User: The target is a DUF2283 domain-containing protein from Methanohalophilus.

Target sequence: MPQKVININSKSDYWDYDSLNDSFFVFSKGVQYKSSIEIDGVLLDVGMDNSIVGIEILDAAKRFGISKYDMKNLKQIKADIKVSEESINIKLLLEVSKRNHELPLKLSITGANEMKLPSTSSGTMAVAA

Starting nanobody: QWQLVESGGGLVQAGGSLRLSCTASGFTISGVLMGWYRQTAGNEREWVAFIYYGGLLTYADSVKGRFTISRDNAKNTVYLQMNSLKPEDTAVYYCAARPFGGATWSWGQGTPVTVSS

Backbone model:
Amino acid sequence: MPQKVININSKSDYWDYDSLNDSFFVFSKGVQYKSSIEIDGVLLDVGMDNSIVGIEILDAAKRFGISKYDMKNLKQIKADIKVSEESINIKLLLEVSKRNHELPLKLSITGANEMKLPSTSSGTMAVAA
Amino acid sequence: QWQLVESGGGLVQAGGSLRLSCTASGFTISGVLMGWYRQTAGNEREWVAFIYYGGLLTYADSVKGRFTISRDNAKNTVYLQMNSLKPEDTAVYYCAARPFGGATWSWGQGTPVTVSS
């Protein structure tokens, strides 16, 4: 399986799209997995140092209103995770190459900070094809 | 090497129930994405239910309210309780596992389920 990783924050190892489950995921290594938080179909994986070590988008093609084929033509993913005392905000930008055009897809979701993650858990992840 | 062995499939009448089991060896199921897919002849495998790394349960819309996934870490086993079965649930059911941080799925050999009217 081809996996290509370019990581602006230097922690992301790879991305892949599971077309059978319609899930897109980005993971990084170097920090041991501790737990996960689900917010509106987006799974945040938290490391032992409270950093974000993975993002998984459930029902990704369905959610963005594009085909599973187009999900495999992703050129770039950027994620901005903002943690405050009360909430976690996730902003995603996906760029898909389609018919000689790049199609930007955006998602912004907010959930409660039930796990009381510190604000230092905030961060960005970026992956390019 | 990761191994998954399914059991519990069989023939059941519509409206009935079955409980599938998947016993893992070569790894501990805690901290691993575990779940079930199913496949009908001539079609791709479709997702049914998962237990995510930290215990989050997810279900395909077609089985919500009828199927329940669970695990017993002491027995290293994942279960799929299937209630109110319909003829369209007829399929080969596969146990699947994916480690945290990995992209490669491990699969069992499948257990057939037939739901007759």

Advisor: Every structure and outcome here comes from a computer's prediction of the interface, not from measurement.

User: Numbering each chain sequentially, what does F50Q+F100Y do to the binder?

Advisor: Phe50 in CDR2 has no steady contact, while Phe100 in CDR3 rests against target Phe27, Tyr33, Asp45 and Val53. Predicted affinity hardly moves, so the starting design stays. The mutant cannot be placed reliably, and either mutation could be masking the other.

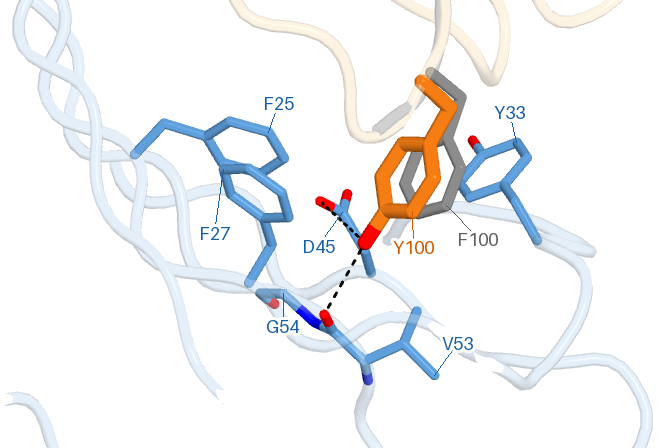
F100Y, with the old side chain gray, the new one orange and target residues including Phe27, Tyr33 and Asp45 blue. Dashes in these pictures mark polar contacts in a single prediction; the discussion ignores those that don't recur across predictions.

User: What about F100N+A103N?

Advisor: This replaces the same ring along with CDR3's Ala103, which touches target Phe25. Predicted affinity decreases. No dependable pose emerges, but small polar amides probably suit this aromatic patch poorly.

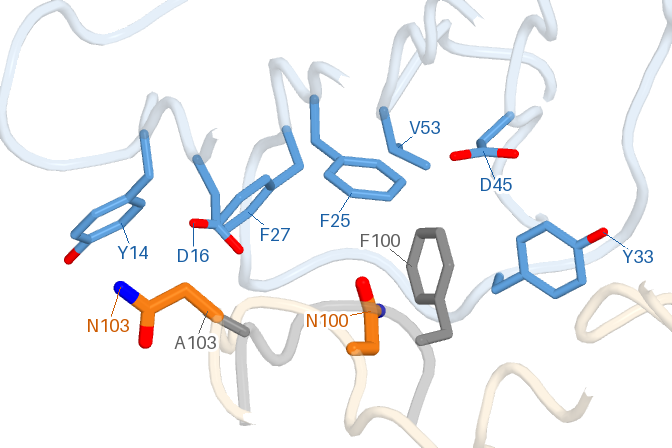
F100N+A103N near target Phe25, Phe27 and Tyr33.

User: And F100V+G101Y?

Advisor: Phe100 changes with its neighbor Gly101, whose backbone hydrogen-bonds to target Tyr14. The pair lowers predicted affinity. The geometry is uncertain: valine may cover too little surface, or the loop may need glycine's flexibility.

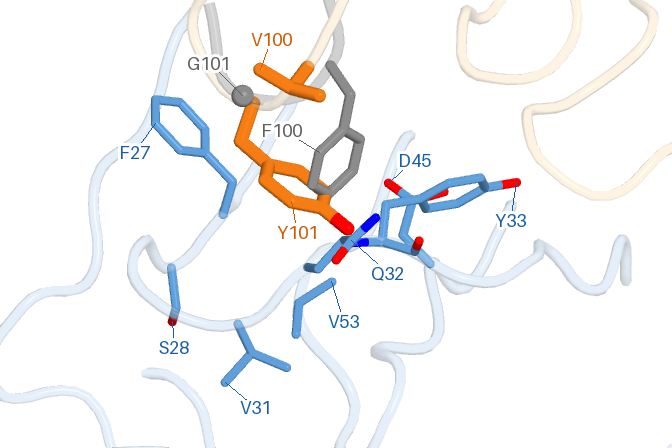
F100V+G101Y with target Phe27, Ser28 and Tyr33.

User: How does Y53N+G101L fare?

Advisor: Tyr53 in CDR2 lies against target Tyr33, and Gly101 makes that backbone bond. Predicted affinity decreases, with no trustworthy pose. Lost aromatic contact or a crowded loop could be responsible.

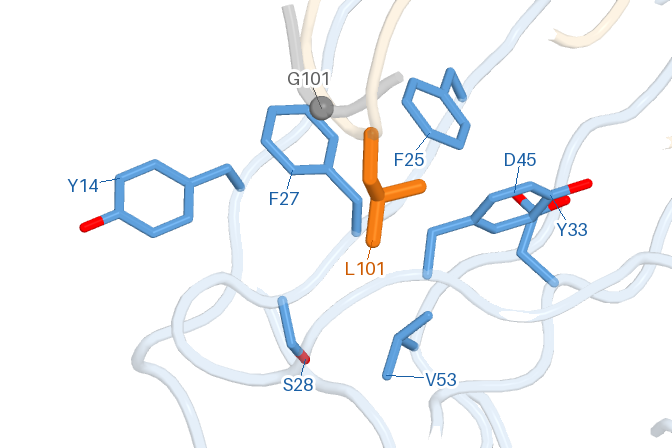
G101L near target Tyr14, Phe27 and Ser28.

User: What happens with L56Y+W105Y?

Advisor: Leu56 in CDR2 touches target Glu38, while Trp105 in CDR3 leans on target Asp18 and hydrogen-bonds to it. Predicted affinity increases, making this the best design so far.

Tyr56 reaches target Leu43 and Leu58 as well as Glu38. Tyr105 keeps the Asp18 interactions and adds target Leu20. Elsewhere, binder Tyr52 gains a hydrogen bond to target Asn21, and binder Arg98 a salt bridge to Asp18. Better coverage of the leucines plausibly helps, though neither mutation can be credited alone.

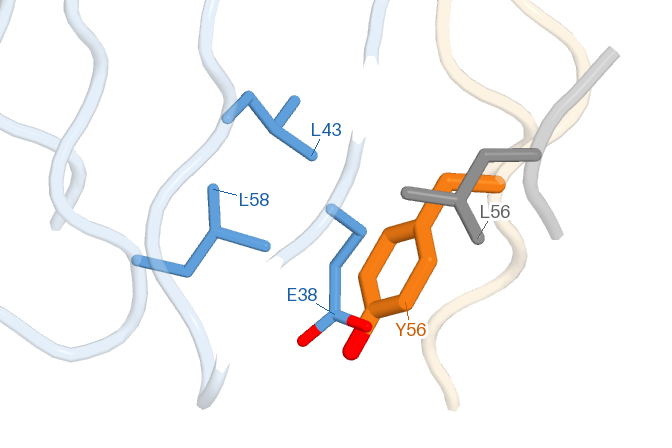
L56Y with target Glu38, Leu43 and Leu58.

User: Building on that, what does Y52F+F100L do?

Advisor: Besides bonding to Asn21, CDR2's Tyr52 contacts target Leu43 and Leu58, and Phe100 still occupies the aromatic patch. Predicted affinity decreases sharply. Without a reliable pose, the missing hydroxyl at 52 and missing ring at 100 are both suspects.

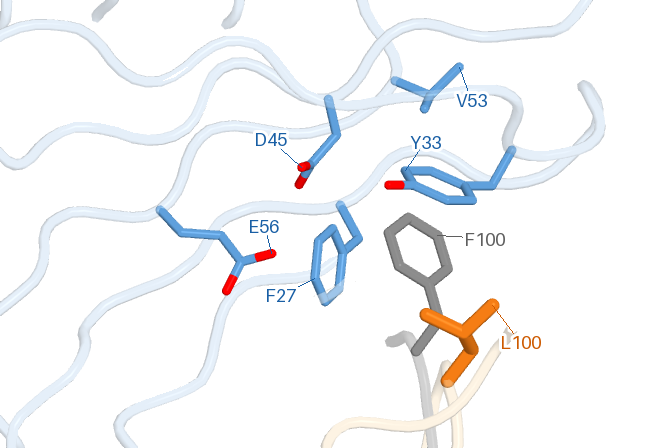
F100L laid onto the earlier pose, with target Phe27, Tyr33 and Val53.

User: And Y56H+Y105H?

Advisor: Tyr56 covers target Glu38, Leu43 and Leu58, and Tyr105 meets target Asp18 and Leu20. There is a large decrease in predicted affinity. The new contacts are unclear, but the smaller, more polar histidines may cover leucines less well.

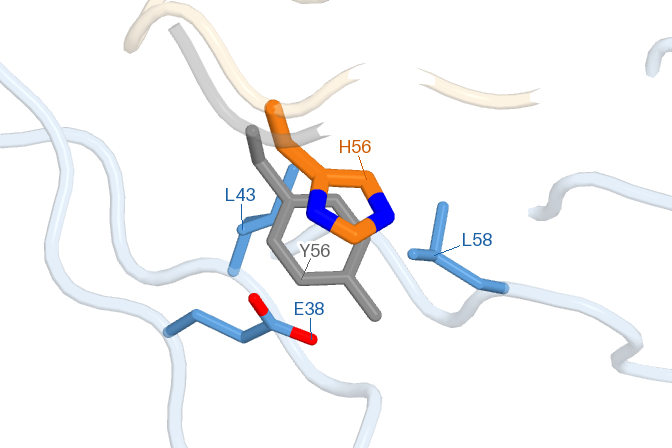
Y56H beside target Glu38, Leu43 and Leu58.

User: What about G101L+Y105F?

Advisor: Gly101 bonds through its backbone to target Tyr14, and Tyr105 hydrogen-bonds to target Asp18. Predicted affinity falls steeply, and the placement is uncertain. Phenylalanine has no hydroxyl to offer the carboxylate, and leucine may distort the loop.

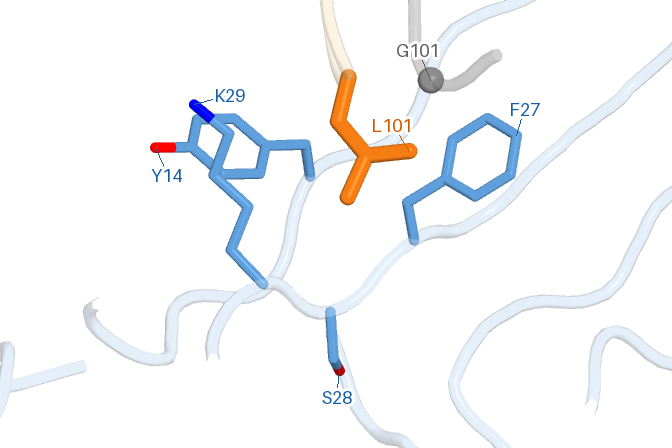
G101L with target Tyr14, Phe27, Ser28 and Lys29.

User: How does Y52D+G101Y compare?

Advisor: Tyr52 engages target Asn21, Leu43 and Leu58, while Gly101 has its Tyr14 bond. Predicted affinity is far lower. No pose is convincing, but aspartate would bring negative charge to an already acidic face, and tyrosine may be too bulky at 101.

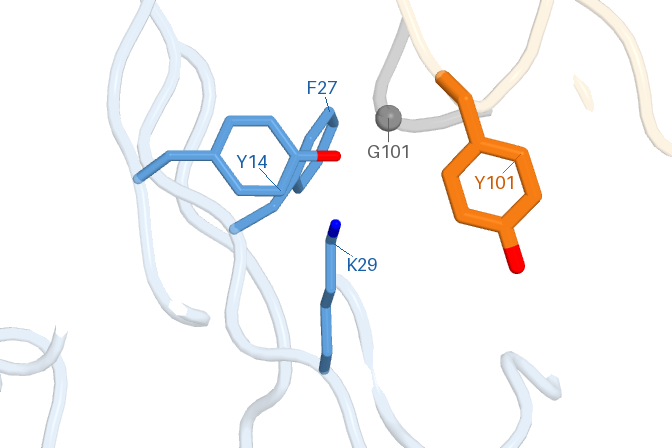
G101Y laid onto the earlier pose, near target Tyr14, Phe27 and Lys29.

User: What does Y53N+R98E do?

Advisor: Binder Tyr53 now touches target Tyr33 and Glu56, and CDR3's Arg98 forms salt bridges with target Asp18 and Glu56. Predicted affinity decreases greatly. The mutant has no reliable pose, though charge repulsion is a likely contributor, perhaps alongside the lost ring.

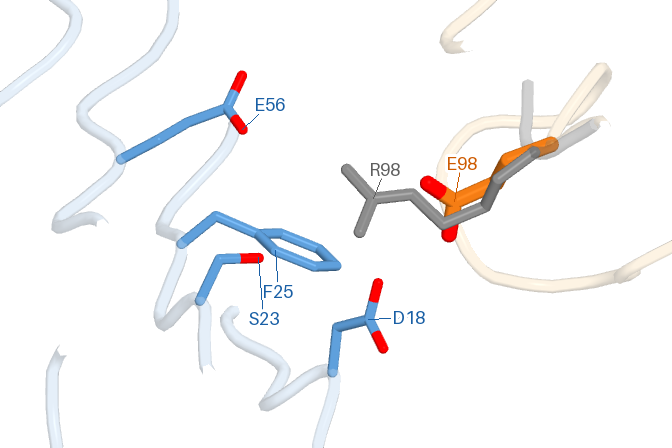
R98E laid onto the earlier pose, with target Asp18 and Glu56.

User: And L33K+F100Y?

Advisor: Leu33 in CDR1 only grazes target Asn21, while Phe100 contacts target Phe27, Tyr33, Asp45 and Val53. This mutant increases predicted affinity and becomes the best design so far.

Lys33 forms salt bridges with target Asp18 and Glu56 and a hydrogen bond with Ser23. Tyr100 sits against target Phe25, Tyr33, Asp45 and Val53, hydrogen-bonding to Asp45 and the Val53 backbone. Framework Tyr37 takes over from Tyr52 in bonding to target Asn21, which framework Trp47 now touches. Target Glu56 gains contact with binder Tyr52 but loses its bridge to Arg98.

Lysine plausibly complements the acids, while tyrosine adds polar bonds without giving up a ring. Since F100Y brought no gain alongside F50Q, its separate contribution is unknown.

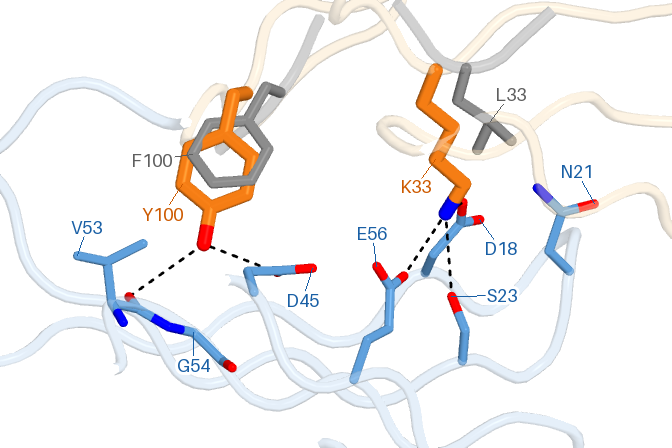
L33K+F100Y with target Asp18, Ser23, Asp45, Val53 and Glu56.

User: From there, what about V32T+Y53F?

Advisor: Val32 in CDR1 has no lasting contact, and Tyr53 lies against target Phe25 and Tyr33. Predicted affinity increases, so both mutations join the best design so far.

Thr32 also lacks a steady partner. Phe53 keeps both aromatic contacts and gains a backbone hydrogen bond to target Ser36. Binder Tyr52 now touches target Ser23, while Lys33 loses its links to Asp18 and Ser23. CDR2 may settle more favorably, but the contacts do not clearly explain the gain.

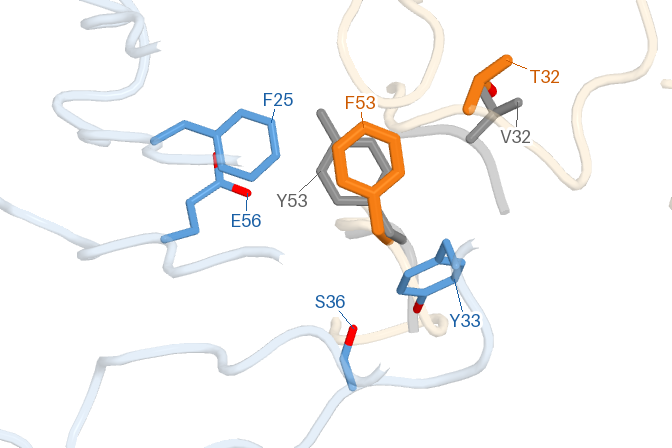
V32T+Y53F with target Phe25, Tyr33 and Ser36.

User: What happens with R98H+Y100L?

Advisor: Arg98 now pairs with target Asp16, and Tyr100 fills the aromatic patch, bonding to target Asp45 and Val53. A large decrease in predicted affinity follows, leaving the pose unresolved. Mostly neutral histidine probably replaces the charge poorly, and leucine offers neither ring nor hydroxyl.

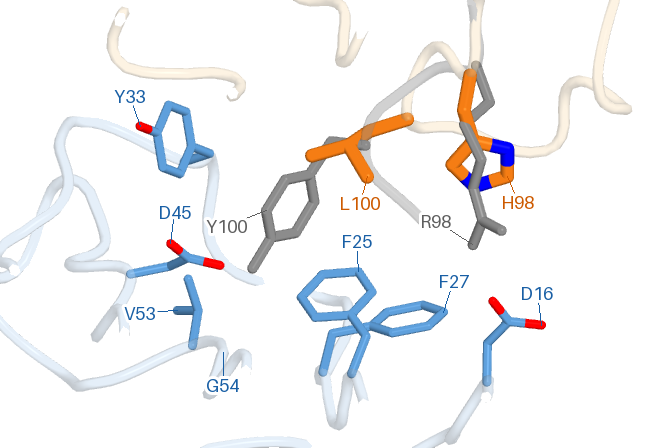
R98H+Y100L laid onto the earlier pose, with target Asp16, Phe25, Tyr33 and Asp45.

User: How about Y52N+Y56K?

Advisor: Both tyrosines cover target Leu43 and Leu58. Tyr52 also touches target Ser23 and Glu56 and again bonds to Asn21, while Tyr56 meets target Glu38. Predicted affinity drops sharply.

Asn52 merely brushes Glu56, and Lys56 finds no steady partner. Binder Phe53 loses target Tyr33 and Ser36, although Lys33 regains Asp18 and Ser23. Removing the rings seems to loosen CDR2 as a whole.

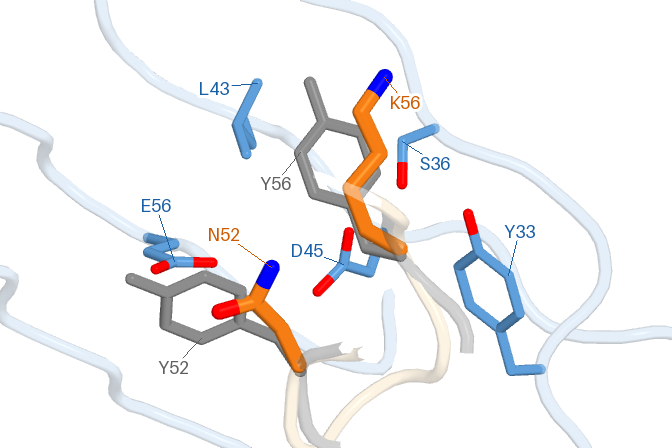
Y52N+Y56K, with the old binder laid onto the new pose, near target Tyr33, Ser36, Leu43 and Glu56.

User: And F50L+R98T?

Advisor: Phe50 just reaches target Asn21, and Arg98 bridges to target Asp16. Predicted affinity decreases by a wide margin.

Leu50 settles against Asn21, but Thr98 holds no steady contact, and binder Lys33 switches from target Glu56 to Asp18. Losing arginine's charge is a plausible cause, though it is never tested alone.

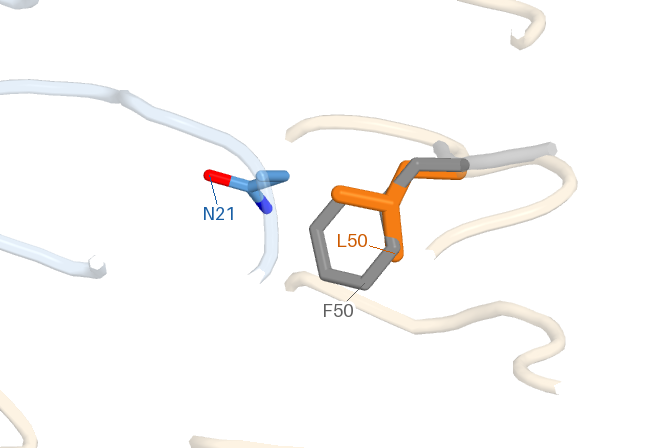
F50L beside target Asn21.

User: Which design is best overall, and what does this target want?

Advisor: The best carries V32T+L33K+Y53F+L56Y+F100Y+W105Y. Its predicted affinity is far above that of the start, with moderate confidence in the modelled interface.

Final sequence: QWQLVESGGGLVQAGGSLRLSCTASGFTISGTKMGWYRQTAGNEREWVAFIYFGGYLTYADSVKGRFTISRDNAKNTVYLQMNSLKPEDTAVYYCAARPYGGATYSWGQGTPVTVSS

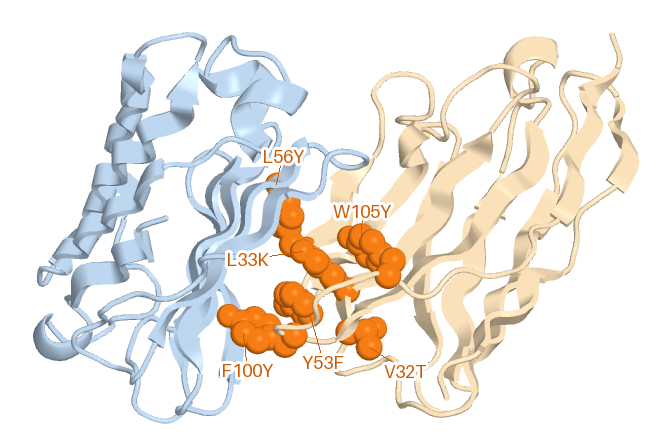
The final complex, with the target pale blue, the binder pale orange and the mutated side chains as orange spheres.

The predictions favor aromatic rings over the target's hydrophobic strand residues and positive charges near its acids. In CDR2, Tyr52 and Tyr56 cover target Leu43 and Leu58, while Phe53 meets target Phe25 and Tyr33. In CDR3, Tyr100 and Tyr105 combine packing with hydrogen bonds to target Asp45 and Asp18, respectively. Binder Lys33 and Arg98 pair with target Glu56 and Asp16, and framework Tyr37, Trp47 and Trp107 rest on the target's Leu20 and Asn21 loop.

Because the mutations come in pairs, these preferences are inferences. The predictions argue against smaller or nonaromatic replacements for the contacting CDR rings, bulky residues in place of binder Gly101, and removing or reversing the charge of Arg98.